# Side-chain swaps in a nanobody against ferrous iron transport protein A

The target was bacterial ferrous iron transport protein A.

Target sequence: MALHRFRRRSRAGSDRKCPPDKPNLTQAQIDRPVLITGIDSTDQEMIDFLFTLGCFAGETITLISILADNYIIHVKGARYSIDTDLAKAILI

Starting nanobody, numbered sequentially along the chain: EVQLLESGGGLVQPGGSLRLSCAASGFPVSDSIMSWVRQAPGKGPEWVSGILRSRNSKYYADSVKGRFTISRDNSKNTLYLQMNSLRAEDTAVYYCARLVRISPTFPEIYRGQGTLVTVSS

This is the structural model for those sequences.
């Protein structure tokens, strides 16, 4: 139990792997619709821009393809090309 | 008062090029998210391209990516859309738009009267 461990462990070199705290669009499967769970950014401009494209929590998004650093997405009936920074901000 | 005046539209053959201009007044173009939206006859508005306020990040609808380039000249307070390899389906009235941060549901949009682009043989 977490209470019993107090992070004082005698085991050295734990093999426990921490997955990314919050999966994002860069980890999505191509052609597989997913729900947006939130926008992970402190940049209000980026948040506002994504919102105007329909990229906000509860909306369905599909990753169509990746070409270099360009993520082609489908959301609300339209396709857009976004960069890695925007794709990382879209939590799934 | 905020004002946006689009110009540069006209008749052009398929494969041709046009550069649209949007002269802004009442605010610096560098202080807003700016975009181009188009509306073909009998259709709803379609977002074309956008440029972020504080970054030089530019975004495009998939249908125009690689053919259109958005840019701005802050010293002239003007937004541009360079349109290359034009196709008949690009025929539309093109509007310059300013997006203002508001509620999480819908942004406020200021746009001009538009400029007509006709791509026809």

All structures and effects on binding described here came from computational prediction, not from experiment.

## 1. Position 52

Swapping L to H at position 52, in the binder's CDR2, made predicted binding weaker. The leucine had rested against target E45 and F49, whereas the histidine variant could not be placed reliably on the target. A polar ring may be a poor substitute for an aliphatic side chain beside F49. The starting design remained the baseline.

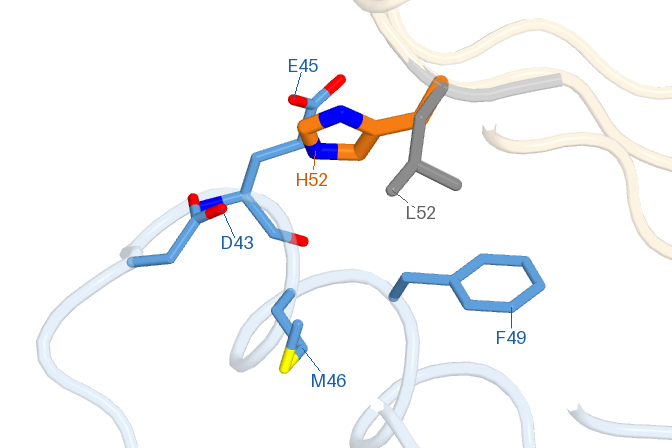
L (gray) to H (orange) at position 52, with the variant laid onto the earlier pose and target D43, E45, M46 and F49 in blue. The close-ups each come from a single predicted structure, whose polar contacts are dashed; a bond that most other predictions lack is treated as absent in the text.

## 2. Position 54

With S to K at position 54 of CDR2, computed binding went up. Lysine kept the backbone hydrogen bond to target E45 and replaced the serine's side-chain hydrogen bond with packing against that residue, while binder R55 gained contact with target M46. A long, positive side chain plausibly suited this acidic patch. The swap entered the baseline.

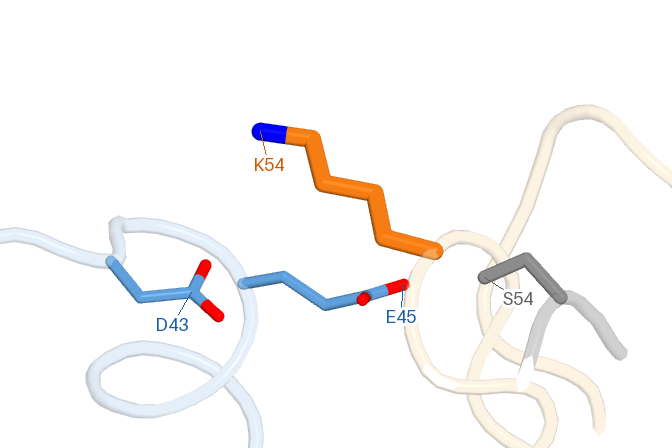
S to K at position 54, beside target D43 and E45.

## 3. Position 53

The swap of R to K at position 53 of CDR2 gave a poorer predicted binder and was dropped. Either residue lay against target E45 and formed a backbone hydrogen bond to it, and binder K54 even gained a salt bridge with target D43. The contacts therefore did not explain the decline.

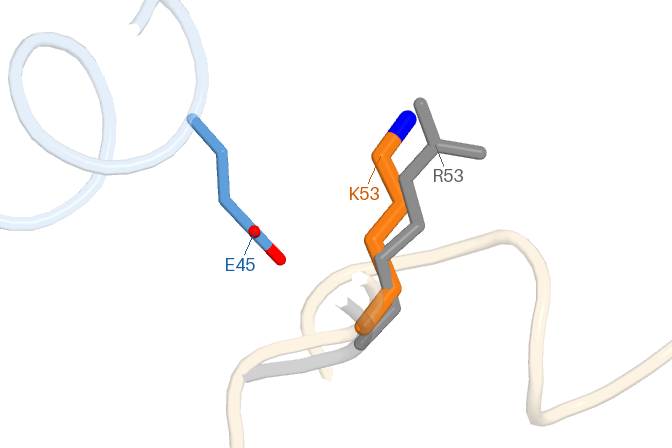
R to K at position 53, next to target E45.

## 4. Position 104

In CDR3, P to I at position 104 was expected to hurt, and the baseline kept its proline. Neither residue touched the target consistently, although binder R55 lost its contact with target M46. Proline restricts the backbone, so its removal may have acted through the shape of the loop.

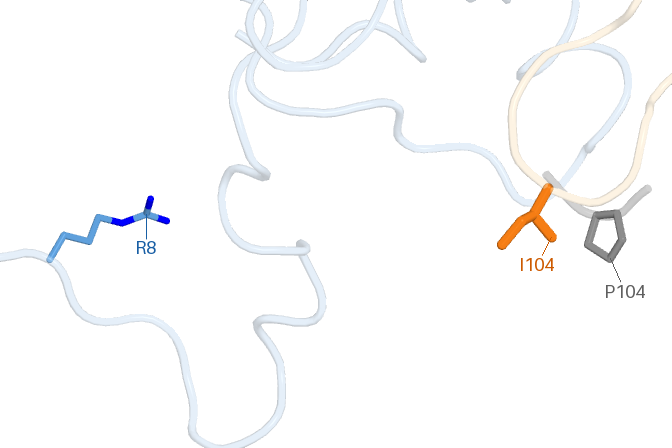
P to I at position 104, with target R8.

## 5. Position 104

Predicted binding was much weaker after P to W at position 104. The proline had no lasting partner on the target, and the tryptophan variant yielded no dependable complex. As with isoleucine, a change in loop conformation was a possible cause, perhaps aggravated by the bulk of the indole. Proline stayed.

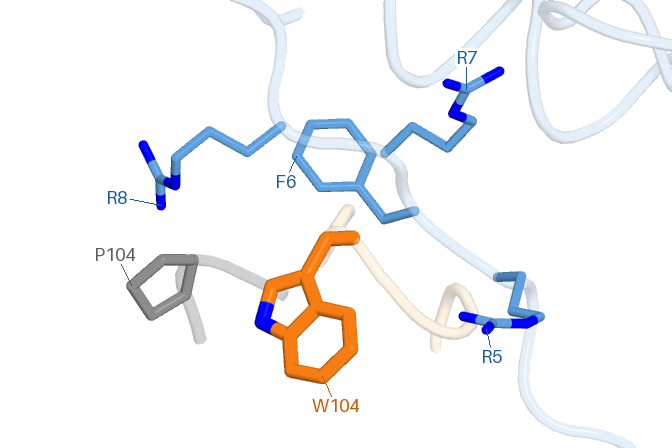
P to W at position 104, overlaid on the earlier pose with target R5, F6, R7 and R8.

## 6. Positions 55 and 106

This step combined R to K at position 55 in CDR2 with F to H at position 106 in CDR3, and computed binding went down. Binder R55 had formed salt bridges with target D43 and D85 and leaned on M46, while binder F106 had no regular contact. The variant's placement was uncertain, and the loss could not be assigned to either swap. Neither was kept.

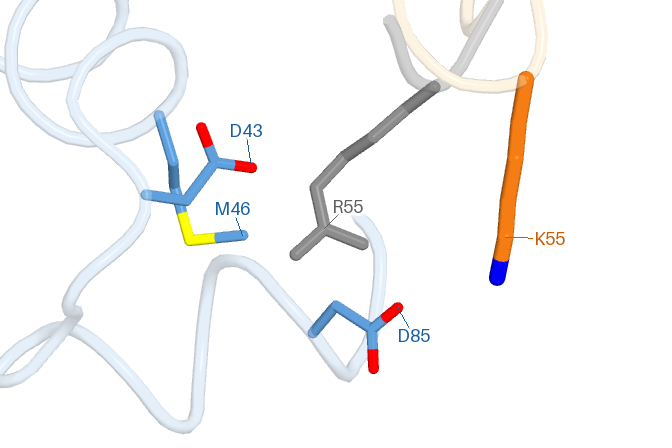
R to K at position 55, among target D43, M46 and D85.

## 7. Position 59

Y to A at position 59 of CDR2 was predicted to be tolerated, leaving computed binding about the same. The tyrosine had touched target F49, I82, D83 and L86 and hydrogen-bonded to D83; alanine reached only F49. Also lost were the packing of binder K54 on target E45, the salt bridge from binder R55 to target D85, and the hydrogen bond from binder K65 to target S81. Binder S57, however, gained a hydrogen bond to target D83, which may have partly compensated. The baseline retained tyrosine.

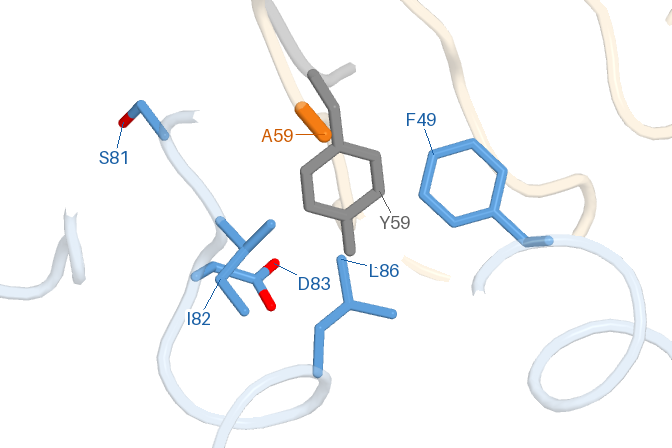
Y to A at position 59, facing target F49, S81, I82, D83 and L86.

## 8. Position 101

A poorer predicted binder resulted from R to K at position 101 in CDR3. Arginine had lain against target Q44 and formed a salt bridge with D48. Lysine held no consistent contact, and binder K54 stopped packing against target E45. Since the charge was unchanged, arginine's longer reach or broad guanidinium group probably mattered. The swap was discarded.

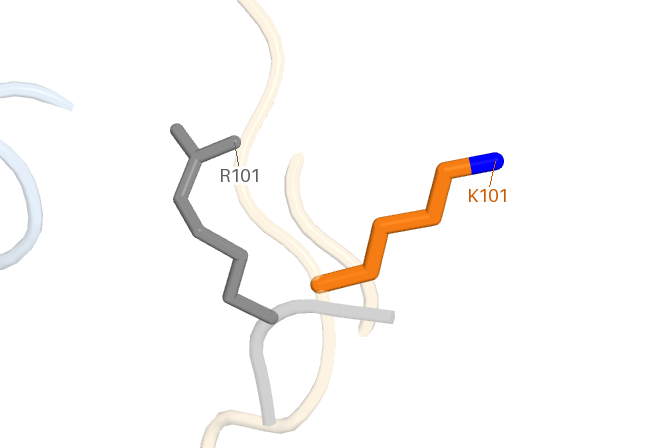
R to K at position 101, with the old binder laid onto the new pose and no target residue near enough to draw.

## 9. Position 59

Computed binding fell sharply with Y to D at position 59. Whereas tyrosine had sat among target F49, I82, D83 and L86, the aspartate variant had no trustworthy bound arrangement. Loss of the ring was an unlikely explanation by itself, given the alanine result. More plausibly, a negative charge was unwelcome beside target D83 and its hydrophobic neighbours. The baseline was unchanged.

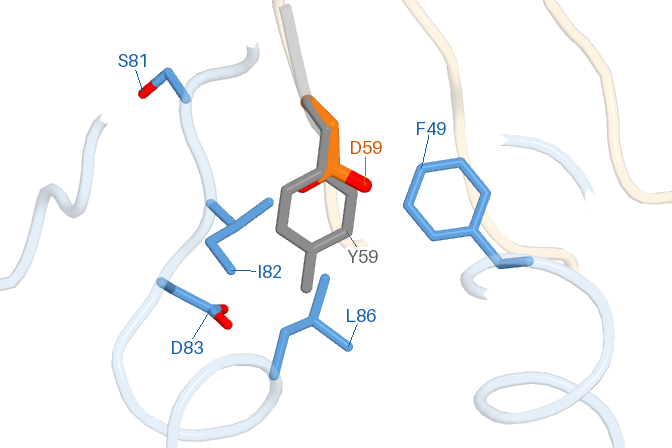
Y to D at position 59, superposed on the earlier pose with target F49, S81, I82, D83 and L86.

## 10. Positions 52 and 101

Together, L to F at position 52 and R to L at position 101 were predicted to be very damaging. Binder L52 had contacted target E45 and F49, and binder R101 had engaged target Q44 and D48; the new contacts could not be established. Crowding at the first site and loss of charge at the second were both possible, but the step did not separate them. Both swaps were set aside.

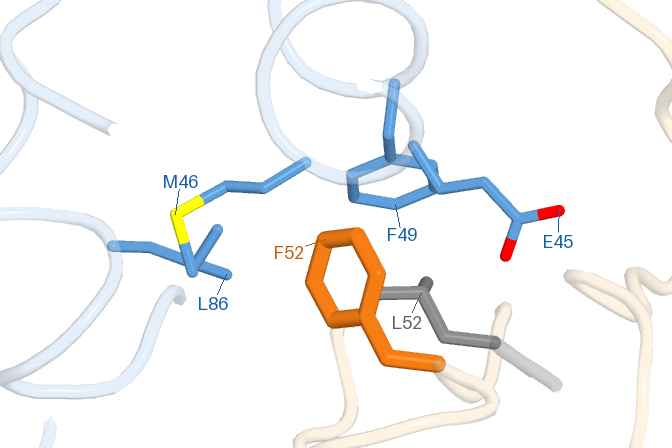
L to F at position 52, near target E45, M46, F49 and L86.

## 11. Position 59

Y to F at position 59 produced a far poorer predicted binder and was not adopted. Phenylalanine lacked the hydroxyl with which tyrosine could hydrogen-bond to target D83, and no convincing complex emerged. A ring held against that carboxylate without a polar tip may be unfavourable. Yet alanine had also lacked the hydroxyl, so the missing bond alone did not account for the result.

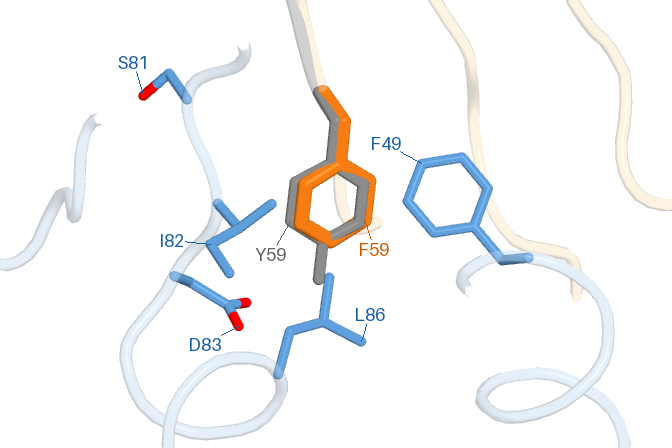
Y to F at position 59, with target F49, S81, I82, D83 and L86.

## 12. Position 59

The swap of Y to W at position 59 was expected to hurt severely. The tyrosine's contacts around target F49 and D83 gave way to an unresolved binding mode. The larger indole may not have fitted the available space, although size could not explain the aspartate and phenylalanine results. Tyrosine was again retained.

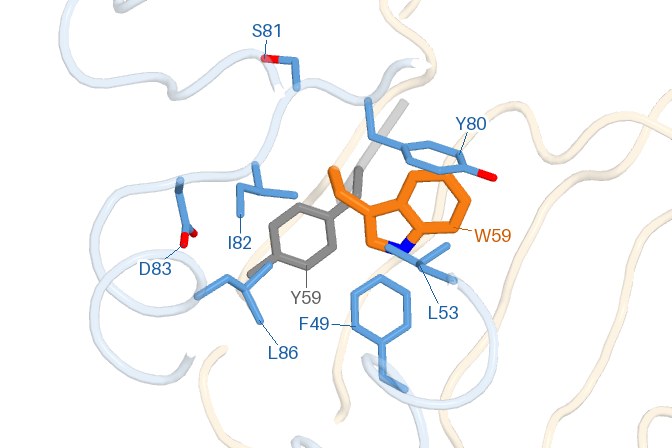
Y to W at position 59, amid target F49, L53, Y80, S81, I82, D83 and L86.

## 13. Position 102

Predicted binding was stronger with I to T at position 102 in CDR3. Neither side chain made persistent contact with the target, and binder R55 lost its salt bridge to target D43 and its packing on M46, so the contacts offered no explanation. A smaller, more polar residue may simply have suited the loop. T102 joined K54 in the baseline.

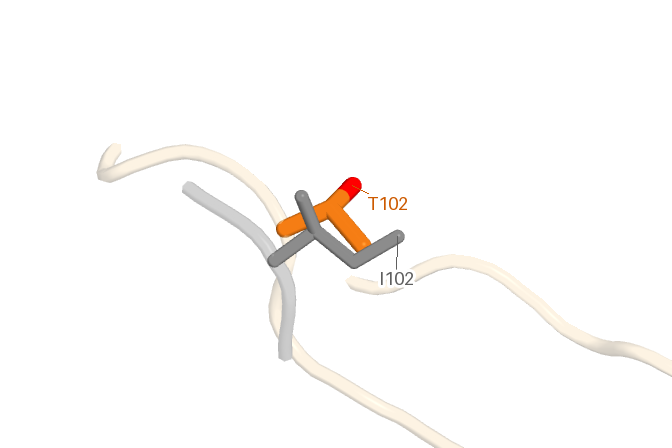
I to T at position 102, with no target residue close enough to be shown.

## 14. Positions 57 and 107

S to K at position 57 in CDR2 and P to I at position 107 in CDR3 were made together, and the pair was predicted to be advantageous. Where serine had lacked a stable partner, K57 formed salt bridges with target D83 and D85. P107 had rested on target D48 and F51; I107 lay against target S10 and D48 and made a main-chain hydrogen bond with R8.

The nanobody also shifted on the target. Its framework residues V2 and L4 met target L3, and its R101 gained a hydrogen bond to the backbone of target S10. In exchange, binder R53 and L99 ceased packing against target E45 and D48, respectively. Lysine plausibly complemented the acidic surface, while replacing proline supplied a backbone NH that could help CDR3 pair with the target's N-terminal segment. Neither swap could be credited alone, and both were carried forward.

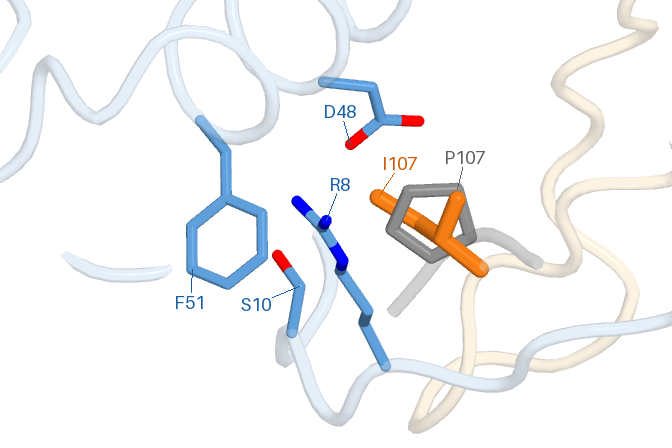
P to I at position 107, with the old binder laid onto the new pose beside target R8, S10, D48 and F51.

## 15. Position 101

When R to K at position 101 was repeated on this baseline, computed binding dropped steeply. Arginine had hydrogen-bonded to the backbone and side chain of target S10, touched A12 and formed a salt bridge with D48. Lysine engaged only D48, through packing and a salt bridge. Although binder I107 gained contact with target T52, binder V2 and L4 lost target L3, and binder P104 lost its main-chain bond with target A12. Arginine thus appeared to link the target's helix to its N-terminal segment, and it was kept.

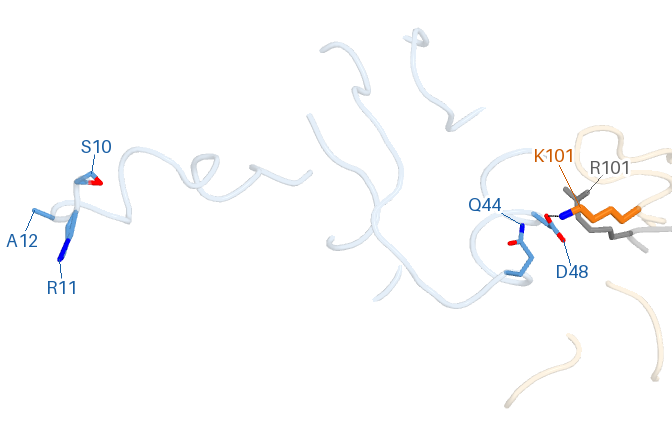
R to K at position 101, among target S10, R11, A12, Q44 and D48.

## 16. Position 107

I to T at position 107 made predicted binding much weaker. Isoleucine had packed against target S10 and D48 and paired with the backbone of R8, but the threonine variant could not be positioned with any certainty. Threonine offers the same backbone groups, which suggested that the larger nonpolar side chain mattered. I107 remained.

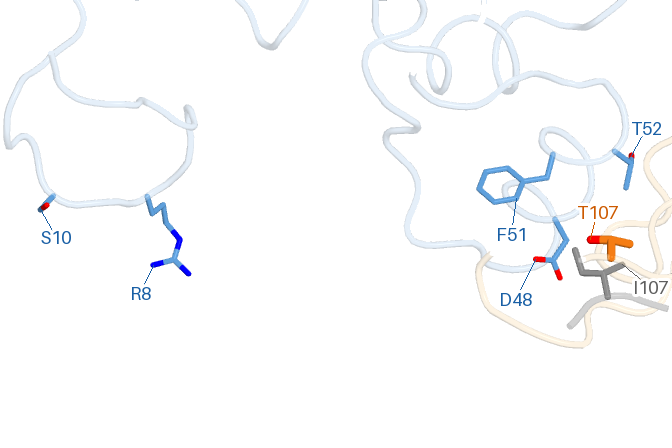
I to T at position 107, near target R8, S10, D48, F51 and T52.

## 17. Position 99

Computed binding was essentially unchanged by L to I at position 99 in CDR3. Both isomers touched target T52, and binder R53 regained its packing against target E45. The site seemed to accept either branching pattern in a nonpolar side chain of this size. The baseline kept leucine.

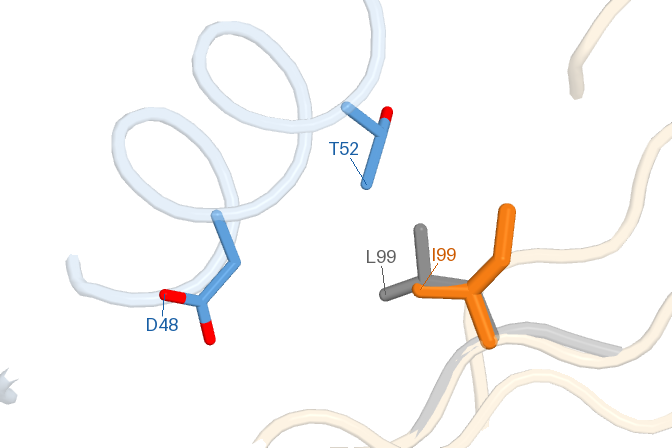
L to I at position 99, beside target D48 and T52.

## 18. Position 101

R to I at position 101 was predicted to be highly damaging and was not retained. The arginine had joined target S10, A12 and D48, whereas the variant gave no reliable complex. A short hydrocarbon side chain could supply neither the salt bridge nor the side-chain hydrogen bonds, which probably explained the loss.

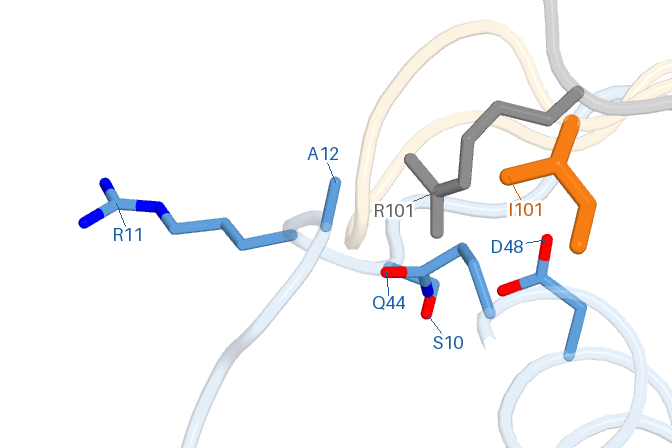
R to I at position 101, laid onto the earlier pose with target S10, R11, A12, Q44 and D48.

## 19. Position 101

With R to F at position 101, the nanobody was a much poorer predicted binder, and the baseline stood. No credible bound arrangement replaced the one in which arginine met target S10, A12 and D48. Taken with the lysine and isoleucine results, this suggested that neither bulk nor charge alone could substitute for the guanidinium group.

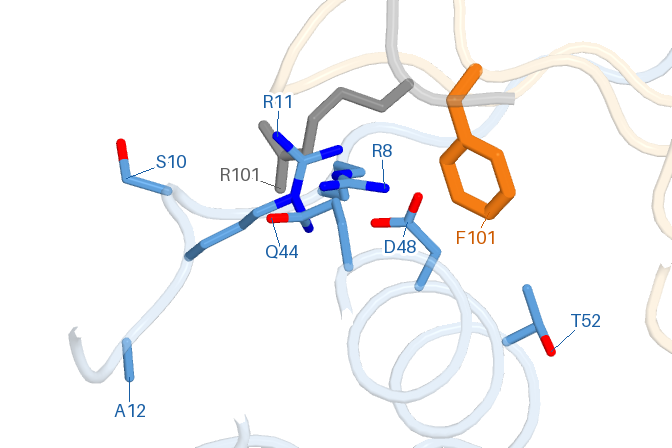
R to F at position 101, surrounded by target R8, S10, R11, A12, Q44, D48 and T52.

## The resulting design and what the predictions favored

The best design was the baseline established in step 14, a far better predicted binder than the start. It carried S to K at position 54, S to K at position 57, I to T at position 102 and P to I at position 107.

Final sequence: EVQLLESGGGLVQPGGSLRLSCAASGFPVSDSIMSWVRQAPGKGPEWVSGILRKRNKKYYADSVKGRFTISRDNSKNTLYLQMNSLRAEDTAVYYCARLVRTSPTFIEIYRGQGTLVTVSS

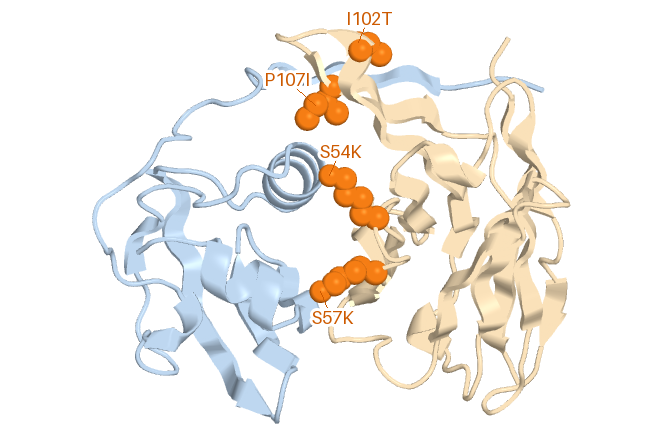
The whole final complex, with the target in pale blue, the binder in pale orange and the side chains that differ from the start as orange spheres.

The predictions favored a hydrophobic centre bordered by positive charge. Binder I33, W47, L52 and Y59 gathered around target F49, while binder R53, K54 and K57 formed salt bridges with target E45, D43 and the D83/D85 pair, respectively. Main-chain pairing extended the interface: binder Y60 and D62 bonded to target S81 and R79, and the binder stretch from P104 to R111 ran along target H4 to A12. Within that stretch, binder E108 complemented target R5 and R7. Many of these positions were never varied, so their importance was inferred from contacts alone.

Among the binder positions tested, the predictions most clearly favored arginine at 101, spanning target D48 and S10, and isoleucine over threonine at 107. They also favored leucine at 52, arginine at 53, lysine at 54, threonine at 102 and proline at 104, with lysine at 57 supported only alongside the swap at 107. Position 99 accepted leucine or isoleucine, and position 59 accepted tyrosine or alanine. The swaps to avoid, by these predictions, were histidine at 52, aspartate, phenylalanine or tryptophan at 59, large hydrophobic residues at 104, and every replacement tried at 101, even lysine with its matching charge.